# Shaping a minibinder against an iron-molybdenum cofactor biosynthesis domain protein

The target is a dinitrogenase iron-molybdenum cofactor biosynthesis domain-containing protein from the Terrabacteria group. Its binding site is a mostly helical surface that combines small residues and methionines with positively charged arginines.

Target sequence, possibly one domain of the protein: MTTMCIPVTGDGAIDPRWGKARRVAIAQADPETIRDWQEYEVSWDALHDTGTEGAHHARIARFIREHHVETVVAGHMGPGMQRMLHTMGVTVYLGASGPAKQGAAAAAGLDHDEATHRPPGTG

Starting 77-residue minibinder: SLSKEKVDQIIDIIEALLKSFFGPDGNNINASGYTLDETIEIFKQRLAAIGISEQDIKDYAEFFRVIAEIGIERRAQ

Helix 1 of the binder lies against target G80, R83 and M84. Helix 3 runs from target T52, past H57, A58 and A61, to R65 and M88. All structures and binding effects described here are computed estimates, untested by experiment.

Each mutant is compared with the parent sequence, meaning the best design so far. Mutations come in pairs, so each outcome belongs to the pair.

## The faces of helices 1 and 3

The I11→M, I67→Y mutant is predicted to be a much weaker binder than the parent sequence. Binder M11 keeps contact with target R83 and M84 but loses G80. Binder Y67 stays against target T87 and M88 and adds a hydrogen bond to the T87 backbone, while nearby binder I70 loses target M88. The larger ring may disturb its neighbor's packing. Neither mutation is kept.

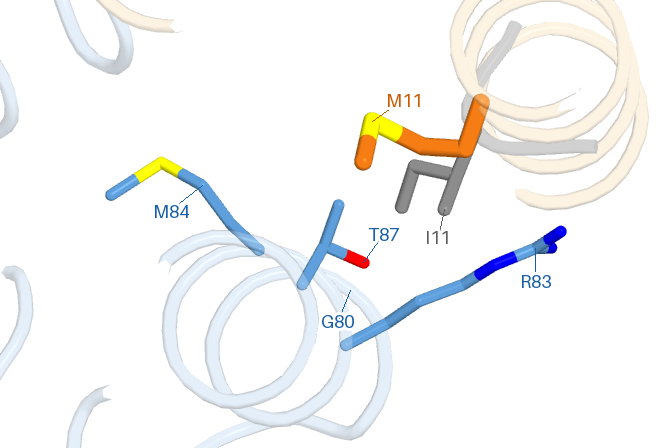
I11→M beside target G80, R83, M84 and T87, with the old side chain in gray, the new one in orange and target residues in blue. Each close-up shows one of several predicted models, with close polar atoms joined by dashes; the description keeps to bonds found in a majority of the models.

When I11→W and I70→T enter the binder, predicted affinity rises. Binder W11 rests on target H57 and G80, whereas isoleucine touches G80, R83 and M84. The smaller T70 preserves contact with target R65 and M88. Binder L18 gains target T87, although binder D8 and D12 lose their salt bridges to target R83. The broad tryptophan ring may cover this surface better. This mutant becomes the parent sequence.

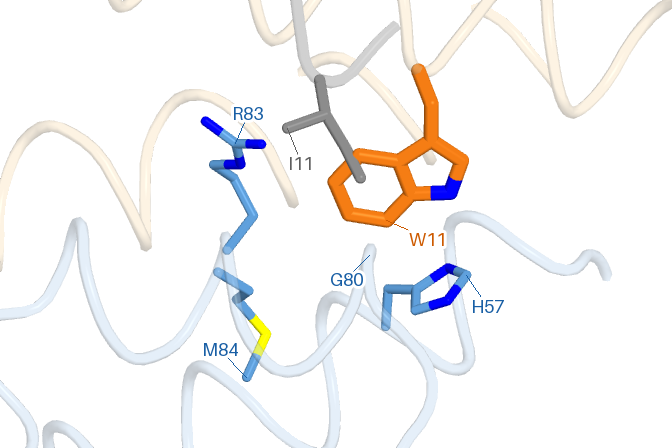
I11→W beside target H57, G80, R83 and M84.

Next to the parent sequence, the E62→Q, F63→L mutant is predicted to bind far worse. In the parent, binder E62 forms a salt bridge with target R62, and F63 sits among target H57, A58, A61 and M84. The mutant docks differently, with Q62 against target T87 and L63 against target A61 and M88. Losing charge and bulk together may unseat the middle of helix 3. The pair is dropped.

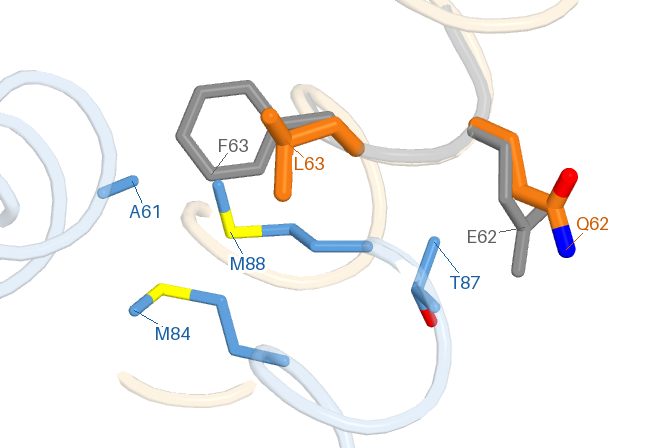
E62→Q and F63→L beside target A61, M84, T87 and M88, with the parent binder superimposed on the mutant's pose.

The Y60→N, T70→W mutant is a much weaker binder in the prediction. In the parent, binder Y60 covers target E53 and G54, while T70 meets target R65 and M88. The mutant cannot be placed reliably, so its contacts are unknown. Removing a ring near one end of helix 3 and adding a bulky one near the other could each spoil the fit. The parent stands.

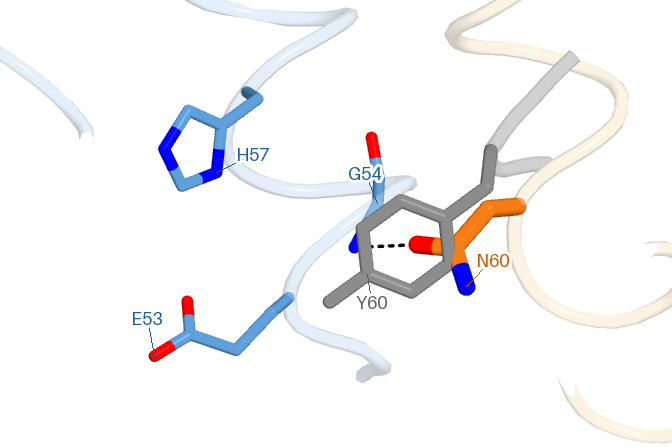
Y60→N with target E53, G54 and H57.

## The polar rim

With L18→Y and D59→F in the binder, predicted affinity falls sharply. On helix 1, Y18 keeps contact with target T87 and adds a hydrogen bond to its backbone. Binder F59 still lies against target T52, G54 and A55, but its ring cannot reproduce aspartate's hydrogen bond to T52. Binder R74 also loses its bond to the target M88 backbone. These polar losses may outweigh the gain, and the pair is discarded.

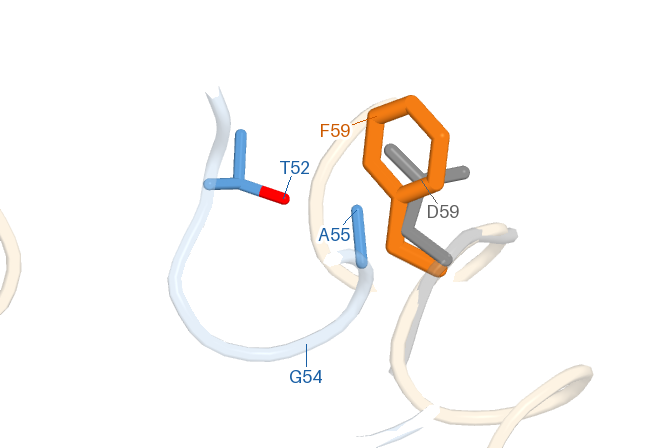
D59→F beside target T52, G54 and A55.

Compared with the parent sequence, the E62→K, R75→K mutant is expected to bind worse. Binder K62 loses the salt bridge to target R62 and only grazes target A58. Binder K75 gives up arginine's hydrogen bond to the target T87 backbone and finds no lasting partner. Placing a positive charge near a target arginine plausibly contributes to the decline. Neither change is retained.

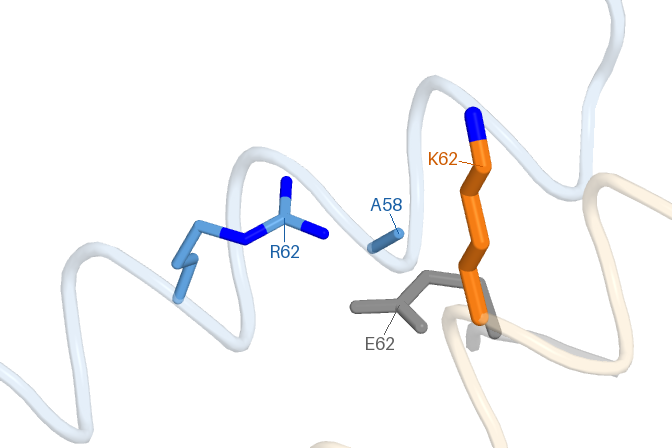
E62→K beside target A58 and R62.

The G71→Q, E73→D mutant is about the same as the parent sequence in predicted binding. Binder G71 only brushes target T87 and M88, whereas Q71 hydrogen-bonds to the T87 backbone. The shorter D73 keeps the salt bridge to target R65. On helix 1, D12 regains target R83, but W11 loses target G80 and L18 loses target T87. Gains and losses may cancel, and the parent is unchanged.

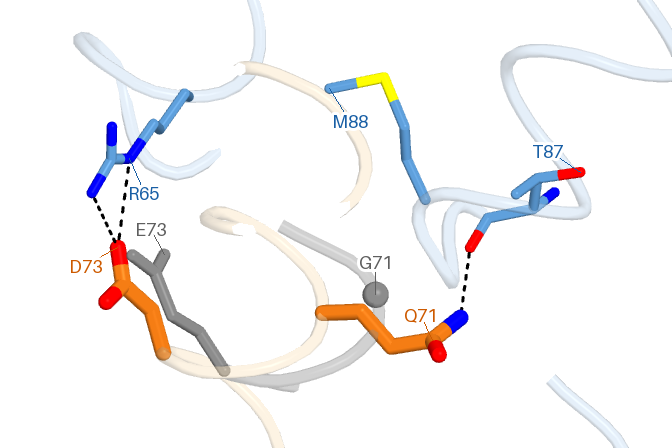
G71→Q and E73→D beside target R65, T87 and M88.

When E15→D and A68→V are introduced, predicted affinity holds. Binder D15 loses glutamate's packing against target R83 but preserves the salt bridge, suggesting that charge matters more than length here. Neither alanine nor valine at binder position 68 touches the target consistently. The pair is not carried forward.

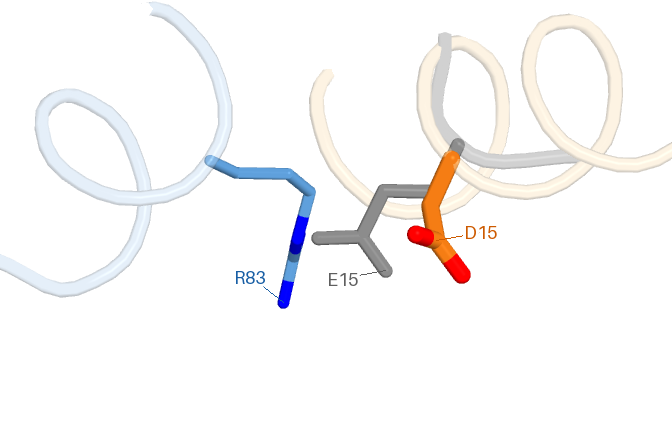
E15→D beside target R83.

## Along helix 3

Next to the parent sequence, the Y60→F, T70→E mutant is predicted to bind better. Without the tyrosine hydroxyl, binder F60 keeps target E53 and G54 and also reaches H57. Binder E70 trades contact with target M88 for a salt bridge to target R65. On helix 1, W11 gains a hydrogen bond to target H57, and D12 pairs with target R83. Either a better-seated ring or the added charge could be responsible. Both mutations join W11 in the parent sequence.

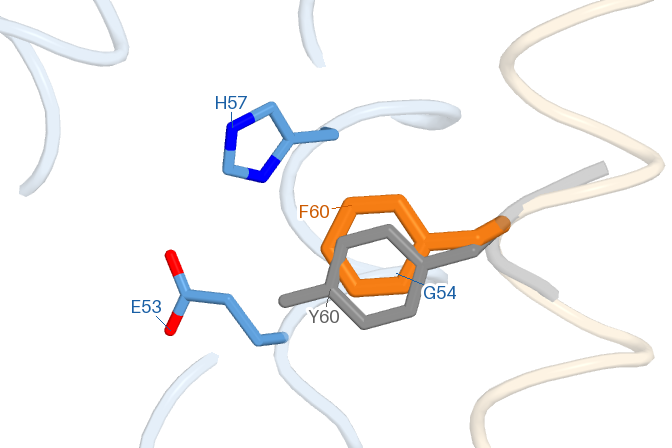
Y60→F beside target E53, G54 and H57.

The V66→D, E73→D mutant is computed to be a far weaker binder. In the parent, binder V66 nestles against target A61 and R62, and E73 pairs with target R65. No dependable arrangement emerges for the mutant. Since D73 is tolerated alongside Q71, suspicion falls on D66, which puts a short, strongly hydrated acid in place of a nonpolar contact. The parent is retained.

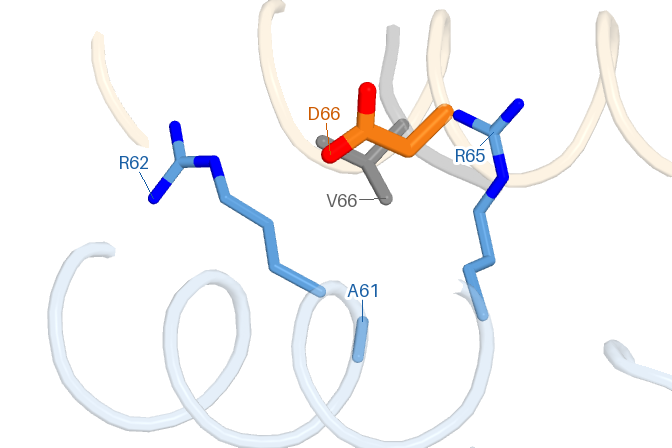
V66→D with target A61, R62 and R65.

With D56→H and F63→L in the binder, modeled affinity stays about level. Binder H56 touches target T52, as aspartate does. Binder L63 keeps target H57, A58 and M84 but loses A61, while W11 loses its hold on target H57. Leucine can therefore be accommodated in this background, where binder E62 is intact. The pair is not adopted.

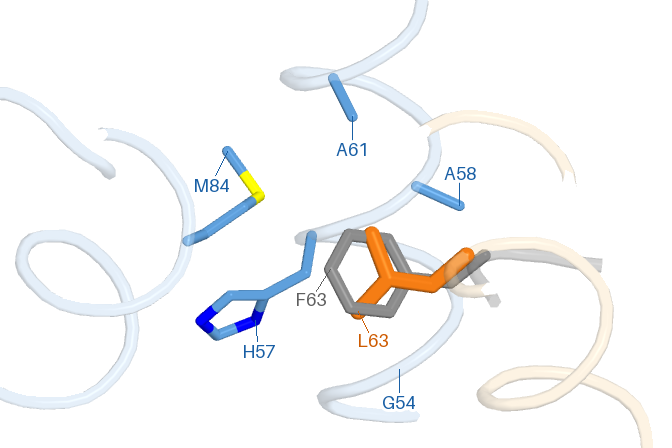
F63→L beside target G54, H57, A58, A61 and M84.

Relative to the parent sequence, the I67→Y, R74→K mutant is predicted to bind much worse. In the parent, binder I67 rests on target M88 and R74 hydrogen-bonds to that residue's backbone. The mutant's placement is too uncertain to assign contacts. Tyrosine at position 67 again accompanies a large decline, suggesting limited room, although the shorter reach of K74 may also matter. Both changes are dropped.

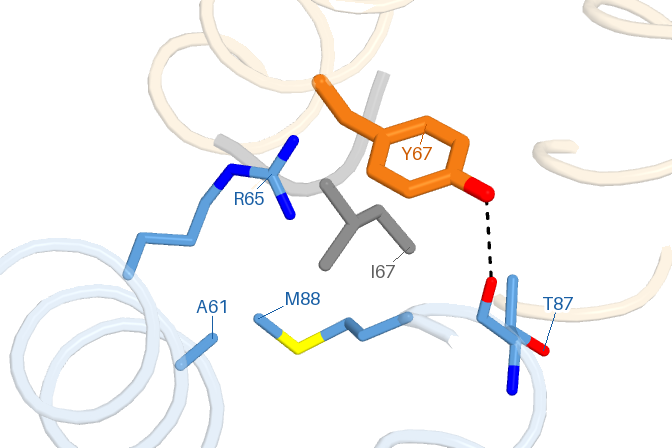
I67→Y with target A61, R65, T87 and M88.

The F63→L, E70→T mutant is predicted to be a stronger binder than the parent sequence. Binder L63 again keeps target H57, A58 and M84 while releasing A61. Binder T70 gives up the salt bridge but lies against target R65 and recovers M88. Binder R74 gains a hydrogen bond to the target I64 backbone, while W11 loses target H57. The smaller side chains may together let helix 3 settle more favorably. This mutant becomes the parent sequence.

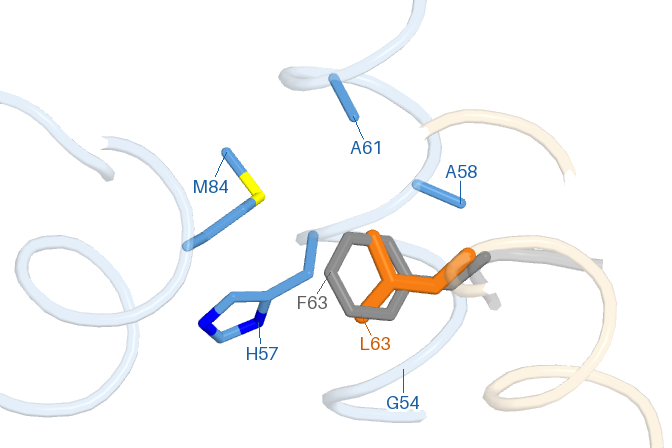
F63→L among target G54, H57, A58, A61 and M84.

When V66→E and R74→H enter the binder, predicted affinity falls steeply. Binder E66 retains contact with target A61 and R62 and adds salt bridges to R62 and R65, but binder E69 loses its own bridge to target R65. Binder H74 forfeits arginine's hydrogen bonds to the backbone of target I64 and V69 and merely skims M88. The new charge pairs may not repay those losses or the cost of stripping water from glutamate. The parent stands.

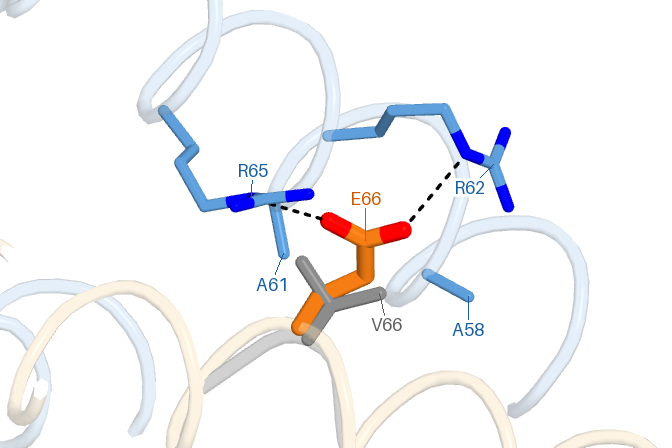
V66→E beside target A58, A61, R62 and R65.

## Around target G80 and T52

Next to the parent sequence, the W11→Y, Q55→H mutant is expected to bind about equally well. In this parent, binder W11 covers target G80, R83 and M84. Tyrosine keeps R83 and M84 and exchanges G80 for packing and a hydrogen bond with target H57. Binder H55 meets target T52 more fully than glutamine does. One aromatic ring appears able to replace another at position 11, but the pair is not kept.

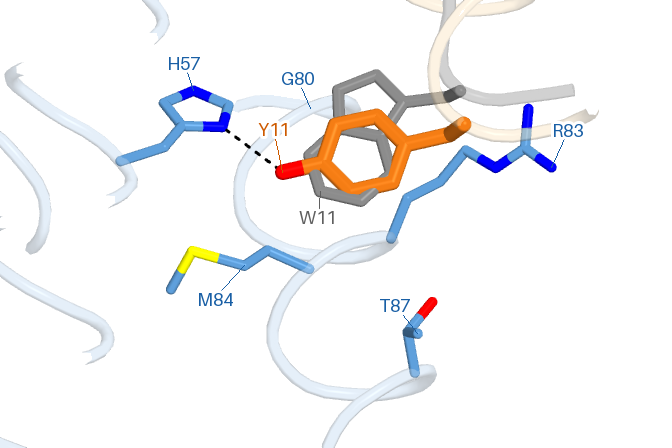
W11→Y beside target H57, G80, R83, M84 and T87.

The W11→E, V66→Y mutant is modeled as a much weaker binder. Binder E11 keeps only target G80, losing R83 and M84 and forming no salt bridge despite its charge. Binder Y66 makes only glancing contact with target A61, R62 and R65, whereas valine sits against A61 and R62. Poorer packing on both helices is a plausible cause, and the pair is discarded.

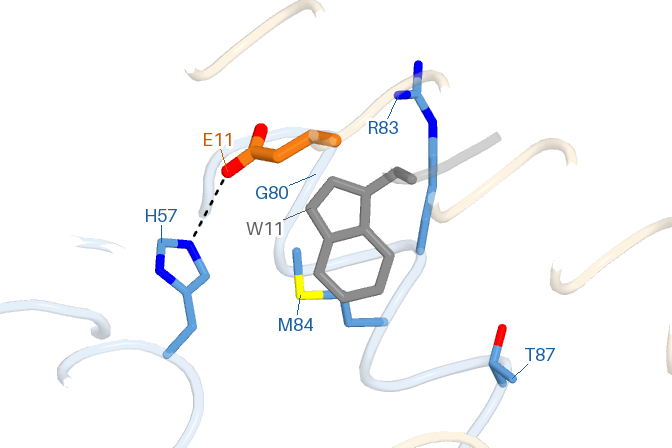
W11→E beside target H57, G80, R83, M84 and T87.

With D59→W and E73→Y in the binder, predicted affinity drops greatly. In the parent, binder D59 hydrogen-bonds to target T52 and lies against G54 and A55, while E73 pairs with target R65. The mutant yields no trustworthy bound structure. Bulky aromatics probably substitute poorly for these acids, consistent with the earlier D59→F mutant. The parent is retained.

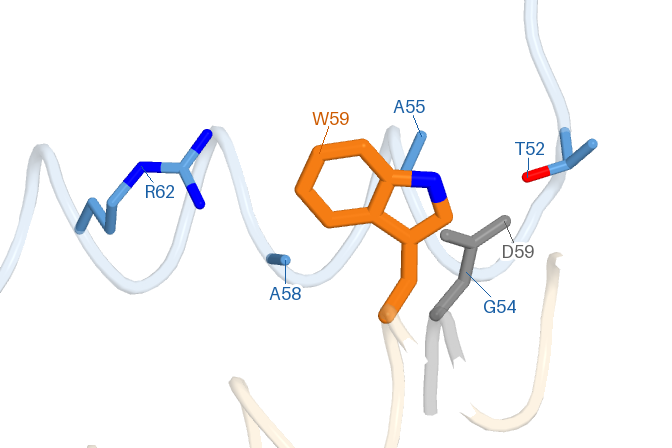
D59→W with target T52, G54, A55, A58 and R62.

## The interface as a whole

The best design in the series carries I11→W, Y60→F, F63→L and I70→T. It is predicted to bind far better than the starting design, and its interface is modeled with confidence.

Final sequence: SLSKEKVDQIWDIIEALLKSFFGPDGNNINASGYTLDETIEIFKQRLAAIGISEQDIKDFAELFRVIAETGIERRAQ

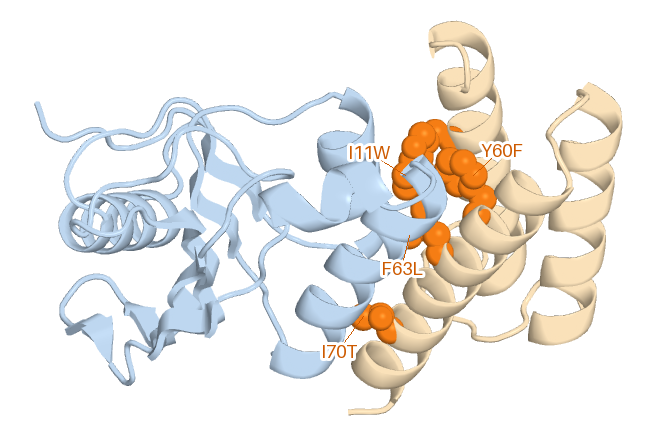
The final complex, with the target in pale blue, the binder in pale orange and side chains that differ from the start as orange spheres.

The predictions favor a binder with a closely fitted, largely nonpolar center. An aromatic residue at position 11, tryptophan or tyrosine, covers target R83 and M84, and phenylalanine at 60 lies over target G54. Modest side chains follow along helix 3: L63 against target H57, A58 and M84, V66 against target A61 and R62, I67 against target M88, and T70 against target R65 and M88.

Around this center, the predictions favor acids facing the target's arginines. Binder positions 12 and 15 pair with target R83, position 62 with target R62, and positions 69 and 73 with target R65. Either aspartate or glutamate appears acceptable at 15 and 73. Hydrogen bonds secure the ends of helix 3, from binder D59 to target T52 and from binder R74 to the backbone of target I64 and V69.

Although paired mutations leave individual effects uncertain, the predictions argue against large rings at binder positions 59, 66, 67, 70 and 73, acids at 11 and 66, and removal of the ring at 60, the acid at 62 or the arginine at 74. They favor preserving the fit of both helices over adding a hydrogen bond or salt bridge at its expense.